Side-chain replacements in a nanobody against a Lachnospiraceae anti-sigma factor antagonist

This site on the anti-sigma B factor antagonist (stage II sporulation protein AA) from Lachnospiraceae posed a problem of mixed chemistry. In one target loop, basic R19 and acidic D21 lay close to polar T22 and hydrophobic L23, with glutamates and further nonpolar patches nearby. A binder had to cover the nonpolar surface while accommodating both kinds of charge. All structures and binding effects described here were computed, and none was measured in the laboratory.

Target sequence: MVITKSLNGTEETFKVEGRLDTLAAPALLDELEQMDDHVDSVVFDFSELEYISSMGLRALVIASKKVNGALVIKNVSPRIMSILSTTGLDNTIRIE

Starting nanobody: QVQLVESGGGLAQAGGSLRLSCAASGRTFGLYSMAWFRQPPGKEREFVAAGQWSRGNTYYADSVKGRFTISRDNAKNTVYLQMNSLKPEDTAVYYCAASAPPPGDSIDEEVYWGQGTQVTVSS

The predicted pose of the binder on its target:
């Protein structure tokens, strides 16, 4: 898994590549914990995301809470969308 | 079925070093992630380090960054944790873990755990 961060104003973008699985999810959680308090919105770029586990989904929920719901997931593949839909997160997190 | 066996634990002095090994055997096809976790006395299991074979990145808990190094020997299906500058706070049972996804689009990945190896760091 590779996490690439970029900050534009108060919006931080996380590009997540590879597999956000149970064993890698702690790495994303650590990056979210280190996020600057001035960040008020988050973008997840899933254009190269191959898989997400239940623990990875929990990390998305934590990220959404940290920015009071100002979170969007972009470039979701059909496989990842199927997972988000099955778990109901597509109803609570904006997906573009 | 995958079996993980840790070794290399033991007693160390503060400031010392230990190297843990985790040998994977059985159906090791599809393993793509490995990690080390630890369980300090009376505490919940906590993350130490992780890596993924296909993308090459490694990740560390803040408490071990700069002191611990995770590595892999692909030819031997073995994962290592080099632990330097040991502290009494590093005292724990250390667990190796590895994962592979199940077939299909399930979020229920297969995660395999070792039985653990004790590390004790005295002051």
């Amino acid at each position: 898994m590779v996490i690439t961060k970029s900050l534009n104003g108060t919006e931080e973008t996380f590009k997540v590549e590879g597999r956000l699985d149970t064993l890698a999810a702690p790495a994303l959680l650590d990056e979210l914990e280190q996020m600057d308090d001035h960040v008020d919105s988050v973008v997840f770029d899933f254009s190269e995301l191959e898989y997400i586990s239940s623990m990875g989904l929990r990390a998305l929920v934590i990220a959404s809470k940290k920015v009071n719901g100002a979170l969007v997931i972009k470039n979701v593949s059909p496989r990842i969308m199927s997972i988000l839909s099955t778990t109901g997160l597509d109803n609570t997190i904006r997906i573009e | 079925q995958v079996q993980l066996v840790e070794s290399g634990g033991g007693l160390a002095q503060a400031g010392g070093s230990l190297r843990l090994s985790c040998a994977a055997s059985g159906r090791t096809f599809g393993l793509y992630s490995m990690a080390w976790f630890r369980q300090p006395p009376g505490k919940e299991r906590e993350f130490v380090a992780a890596g993924q074979w296909s993308r090459g990145n490694t990740y560390y808990a803040d408490s071990v960054k700069g002191r611990f190094t995770i590595s892999r020997d692909n030819a031997k299906n073995t994962v290592y944790l080099q632990m330097n500058s040991l502290k009494p706070e590093d005292t724990a049972v250390y667990y190796c873990a590895a994962s592979a996804p199940p077939p299909g689009d399930s979020i229920d990945e297969e995660v395999y755990w070792g039985q653990g190896t004790q590390v004790t760091v005295s002051s």

Numbering ran sequentially along each chain, without an antibody scheme, and residues not marked as the target's belonged to the nanobody. Each variant was made from, and compared with, the reference, meaning the best design up to that point.

Y59M+A97M replaced a CDR2 tyrosine that touched target M1 and A27 and hydrogen-bonded to the M1 backbone, along with a CDR3 alanine against target L23. With this pair, the binder ended up binding far worse in the prediction. No reliable complex emerged. Loss of the tyrosine's hydrogen bond or crowding at target L23 could have been responsible.

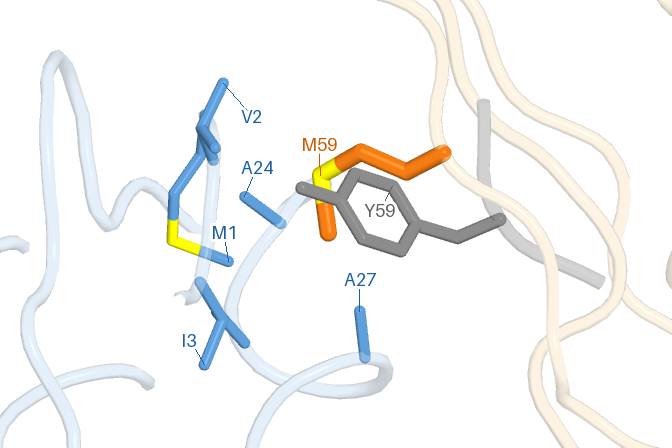
Y59M beside target M1, V2, I3, A24 and A27, with the old side chain gray, the new one orange and target residues blue. Here and below, any dashes link polar atoms that lie close in one sampled model; the description keeps to bonds found in a majority of the models.

S106M changed a CDR3 serine that only grazed target Y51. Carrying it, the binder formed a predicted interaction that roughly matched that of the reference, which was retained. The methionine found no lasting contact, so its added nonpolar surface probably went unused.

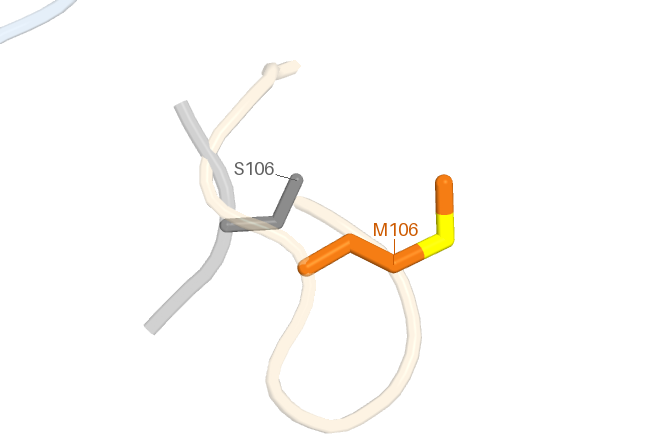
S106M, with no target residue near enough to be drawn.

A98W+V111N altered two CDR3 residues, an alanine at the fringe of target L23 and a valine resting on target T22. The variant showed reduced predicted binding. Both new residues kept similar contacts, but S99 lost its hydrogen bond to target D21, and the I107 backbone lost one to target Y51. The pair may have displaced the loop.

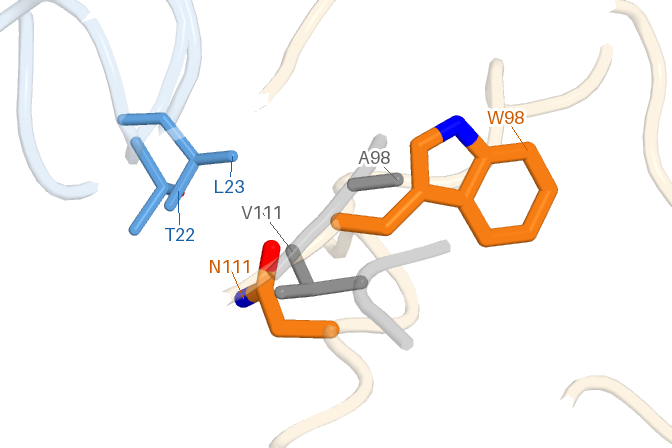
A98W+V111N with target T22 and L23.

D108E+E109D exchanged neighboring CDR3 acids. D108 had scarcely reached target Y51, while E109 had hydrogen-bonded to the side chain and backbone of target T22 and pressed against like-charged target D21. The binder ended up with better predicted binding, and this variant became the reference. The longer E108 formed a hydrogen bond to target S54. The shorter D109 kept the T22 bonds and no longer packed against D21, although it stayed close. Either adjustment in reach could have helped, as could the separation of framework D62 from acidic target D30.

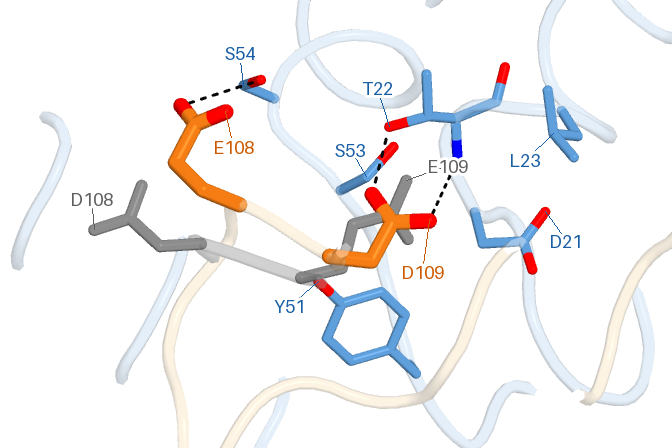
D108E+E109D with target D21, T22, Y51 and S54.

Y32D+M34Y changed a CDR1 tyrosine lying against target R19 and a methionine marginally touching target L23. The resulting interaction was predicted to be stronger than that of the reference, and both replacements were carried forward. D32 added a salt bridge to target R19, while Y34 remained peripheral and S99 lost its bond to target D21. Charge pairing was a plausible explanation, although Y32D was not tested alone.

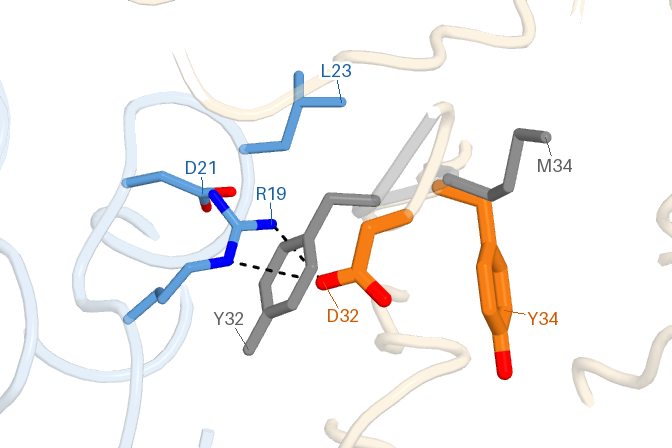
Y32D+M34Y with target R19, D21 and L23.

D32Q+D109L removed the acid paired with target R19 and the acid hydrogen-bonded to target T22. The variant showed greatly reduced predicted binding and gave no dependable binding geometry. Glutamine lacked the charge for a salt bridge and leucine could not make side-chain hydrogen bonds. These losses apparently outweighed any relief of repulsion from target D21.

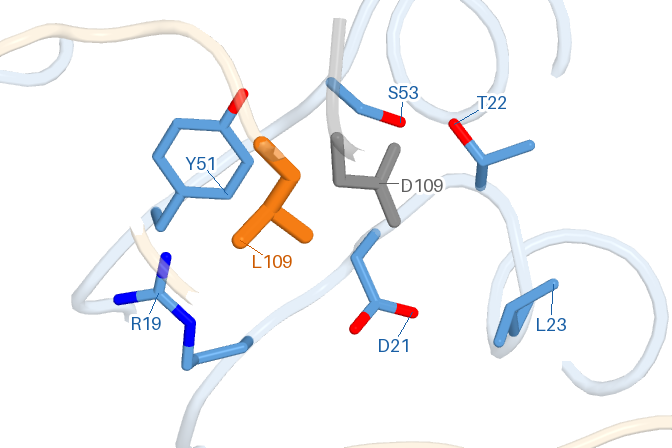
D109L with target R19, D21, T22 and Y51.

S106Y+E108Y replaced a serine whose backbone by then bonded to target Y51 and the glutamate bonded to target S54. The binder ended up with about the same predicted binding, and the reference stood. The backbone bond survived, Y108 lay against target S54, and D105 gained contact with target I83. The D32 salt bridge disappeared, suggesting that it was dispensable here or offset by the new packing.

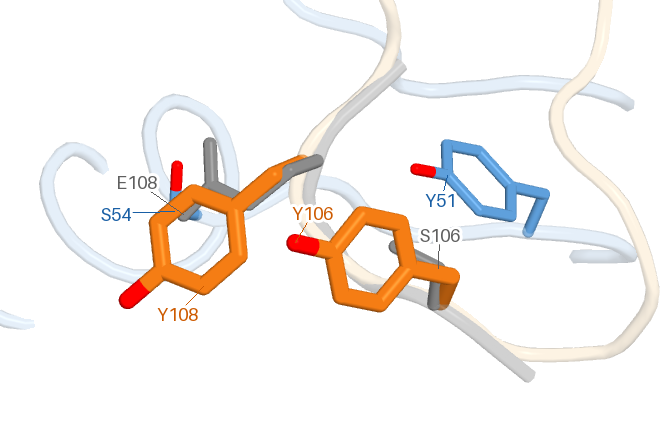
S106Y+E108Y with target Y51 and S54.

S33N+Y34I changed a CDR1 serine that hydrogen-bonded to target D21 and touched target L23, together with the adjacent tyrosine, which hardly met the target. The predicted interaction was far weaker than that of the reference. N33 only brushed the target, I34 made no steady contact, and Q52 lost its bond to the target R19 backbone. Asparagine may have been too large for the serine's place, though Y34I could have contributed.

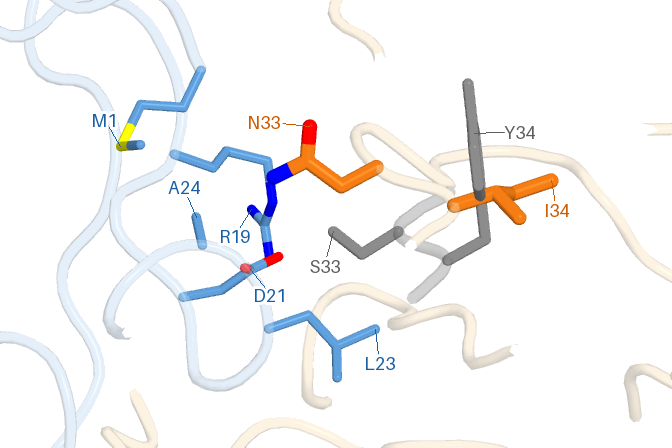
S33N+Y34I with target R19, D21, L23 and A24.

A50P+I107V altered a CDR2 alanine at the edge of target L23 and a CDR3 isoleucine packed against target S53, S54, L57 and I83. The variant showed essentially unchanged predicted binding and was not adopted. P50 made only glancing contacts. V107 kept the backbone hydrogen bond to target S54 but no longer reached target L57 or I83. New contacts from F47, Q52 and N57 may have compensated.

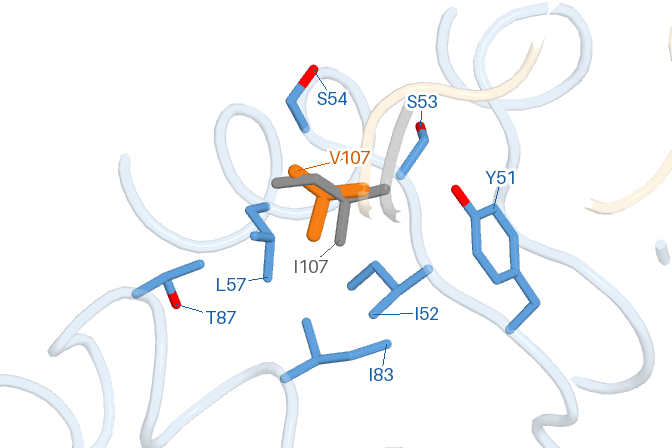
I107V with target S53, S54, L57 and I83.

S99V replaced a CDR3 serine lying against target L23. The binder ended up binding worse in the model. Valine still touched that leucine, but V111 no longer did, and D32 lost its packing on target R19. A branched side chain probably fitted poorly here, despite its nonpolar neighbor.

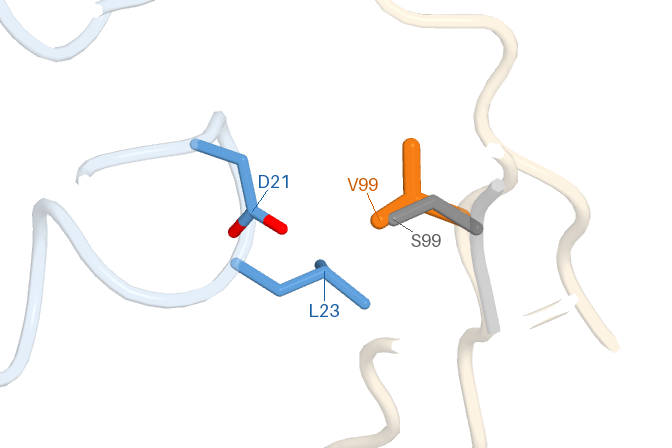
S99V with target D21 and L23.

R55W+G56I changed a CDR2 arginine salt-bridged to target E17 and E50 and a glycine with no persistent contact. Carrying both, the binder formed a weaker predicted interaction than the reference did. Neither new side chain engaged the target steadily. Losing the positive charge beside the glutamates was a likely cost, but the loop may also have needed glycine's flexibility.

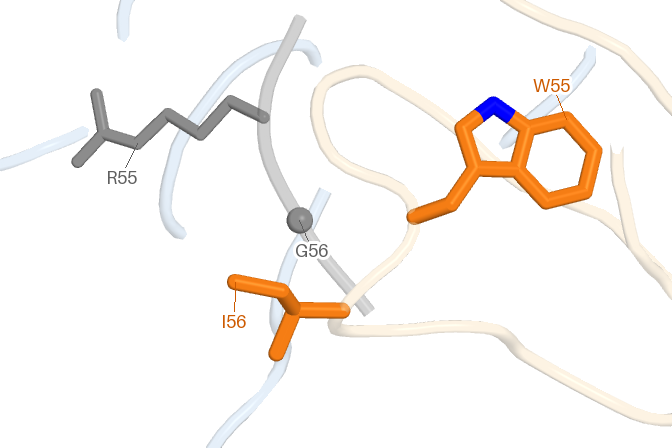
R55W+G56I, with the earlier binder laid onto the new pose and no target residue close enough to draw.

S33Y+D109W put aromatic rings in place of the serine bonded to target D21 and the aspartate bonded to target T22. The variant showed sharply reduced predicted binding. No convincing complex was obtained, plausibly because bulky rings could not reproduce the short polar contacts with this target loop.

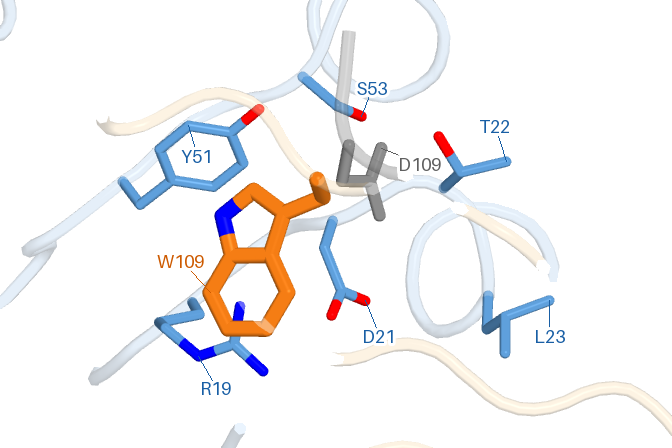
D109W laid onto the reference pose, with target D21, T22, L23 and Y51.

S99R+D109W changed the serine against target L23 and again the aspartate bonded to target T22. The binder ended up with far worse predicted binding, and its placement was uncertain. Although arginine could in principle have paired with target D21, both replacements added considerable bulk and may have obstructed the approach to the target.

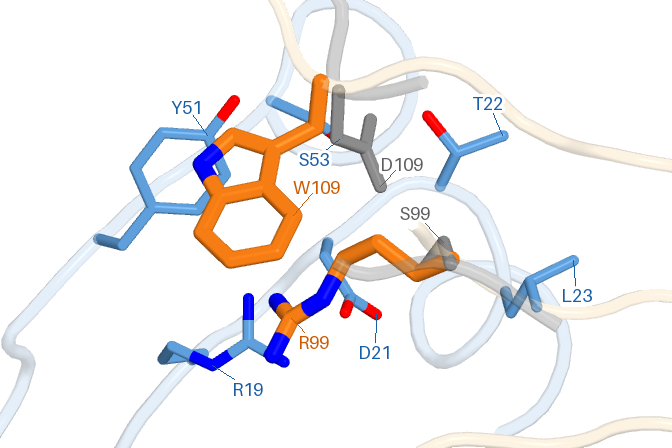
S99R+D109W laid onto the reference pose, with target D21, T22 and L23.

G104A added a methyl group to a CDR3 glycine whose backbone hydrogen-bonded to target R79. The computed interaction about matched that of the reference, which was kept. The backbone bond persisted, and the methyl group apparently contributed little.

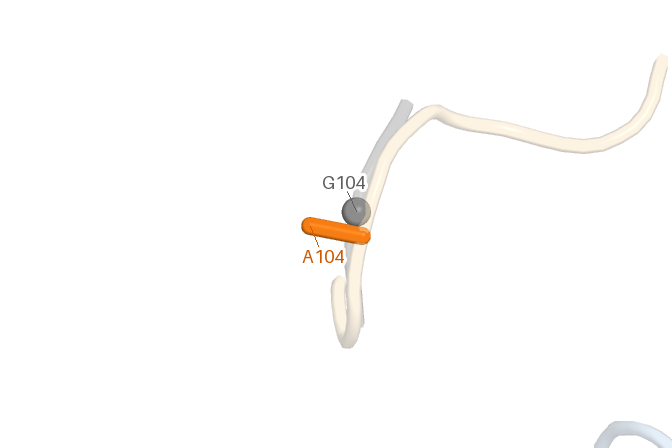
G104A, with no target residue within drawing distance.

S33D+G56Y replaced the serine bonded to target D21 and the CDR2 glycine that lacked a steady contact. The variant showed reduced predicted binding. D33 set a negative charge against target D21 in place of the hydrogen bond, and D32 also came near that acid. Y56 found no partner, and R55 lost its salt bridge to target E50. Repulsion was a likely cause, possibly compounded by distortion of CDR2.

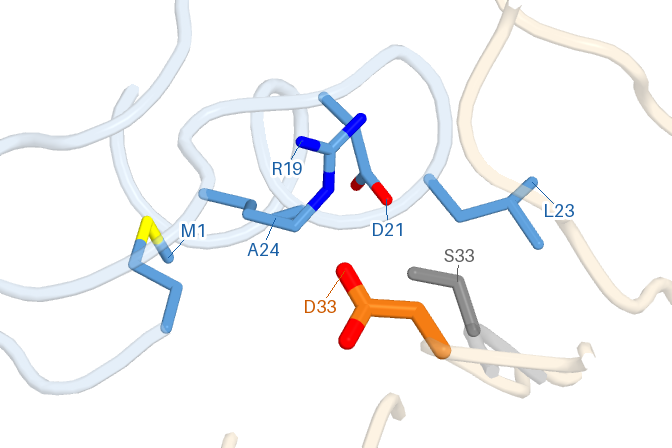
S33D with target R19, D21 and L23.

P102V changed a CDR3 proline resting on target Y51. The binder was predicted to bind about as well as before, leaving the reference in place. Valine covered the same tyrosine, suggesting that either compact nonpolar residue could serve.

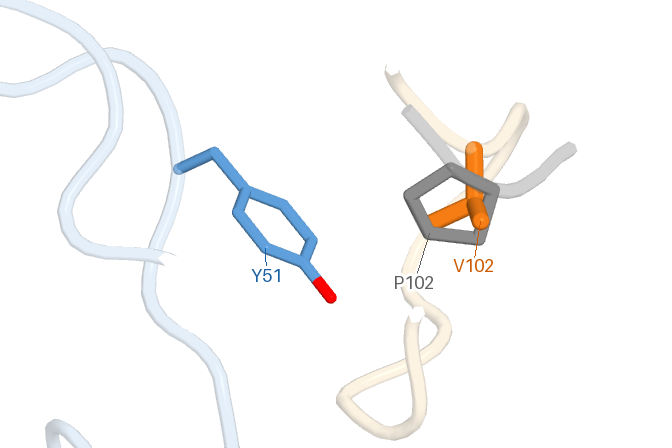
P102V with target Y51.

G104Q placed a longer, polar side chain on the glycine whose backbone bonded to target R79. The predicted interaction was comparable to that of the reference, and the replacement was not kept. Q104 only skimmed the arginine and the hydrogen bond was absent, so that bond probably mattered little.

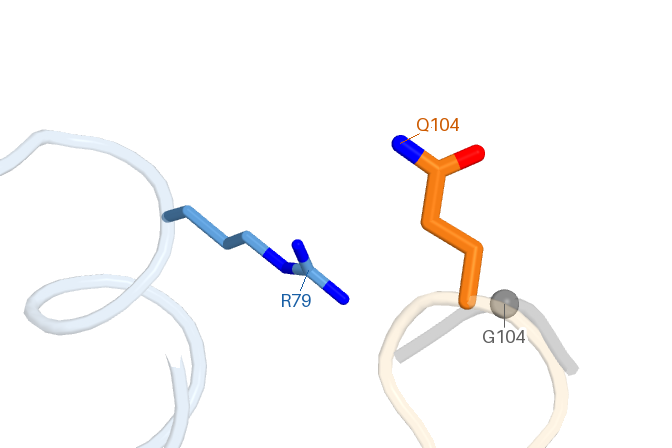
G104Q with target R79.

N57L replaced a CDR2 asparagine in faint contact with target M1 and V2. The variant showed improved predicted binding and became the reference. The leucine packed against target M1, V2 and E17, and nearby Y59 gained a hydrogen bond to target E31. As a single replacement, it could be credited with the gain, probably through better burial of nonpolar surface at the target's N terminus.

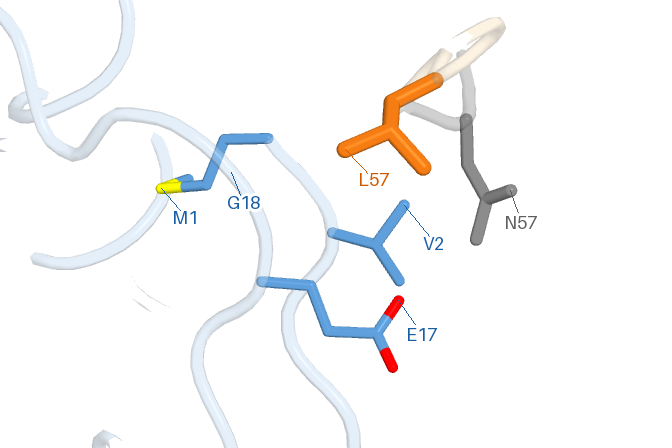
N57L with target M1, V2, E17 and G18, the earlier binder laid onto the new pose.

Y59D+S99A changed the tyrosine that now covered target V2, I3 and A27 and bonded to target E31, plus a serine in light contact with target D21 and L23. The binder ended up binding far worse by prediction. A99 packed on target L23, but D59 made only slight contacts and lost the E31 bond. Replacing a ring with a short acid beside nonpolar residues and a glutamate was the likelier cause, though the two effects were not separated.

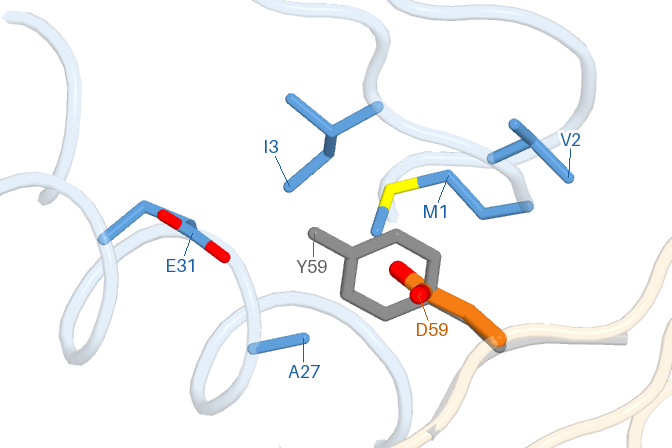
Y59D with target V2, I3, A27 and E31.

The best design overall carried Y32D+M34Y+N57L+D108E+E109D. It was predicted to bind far better than the starting nanobody, with a confidently modelled interface.

Final nanobody: QVQLVESGGGLAQAGGSLRLSCAASGRTFGLDSYAWFRQPPGKEREFVAAGQWSRGLTYYADSVKGRFTISRDNAKNTVYLQMNSLKPEDTAVYYCAASAPPPGDSIEDEVYWGQGTQVTVSS

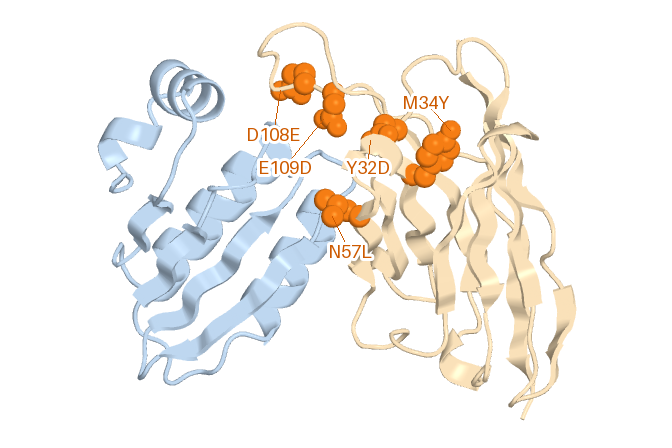
The final complex, with the target pale blue, the binder pale orange and side chains differing from the start as orange spheres.

Taken together, the predictions favored short polar side chains facing the target's R19–L23 loop: serine at 33 for target D21, aspartate at 109 for target T22 and, less certainly, aspartate at 32 for target R19. Target L23 was enclosed by A35, F37, A97 and V111, and nearby 99 did best as serine. In CDR2, the predictions favored leucine at 57 and tyrosine at 59 over the target's N terminus, with arginine at 55 facing its glutamates. In CDR3, D105 paired with target R79, and I107 and E108 engaged target S54, while 102, 104 and 106–108 tolerated the replacements tried.

The predictions argued against bulk at 33, 99 or 109, an acid at 33, removal of Y59 or R55, and large residues in place of G56. Most of these cautions rested on paired replacements, with only S99V isolating a harmful change.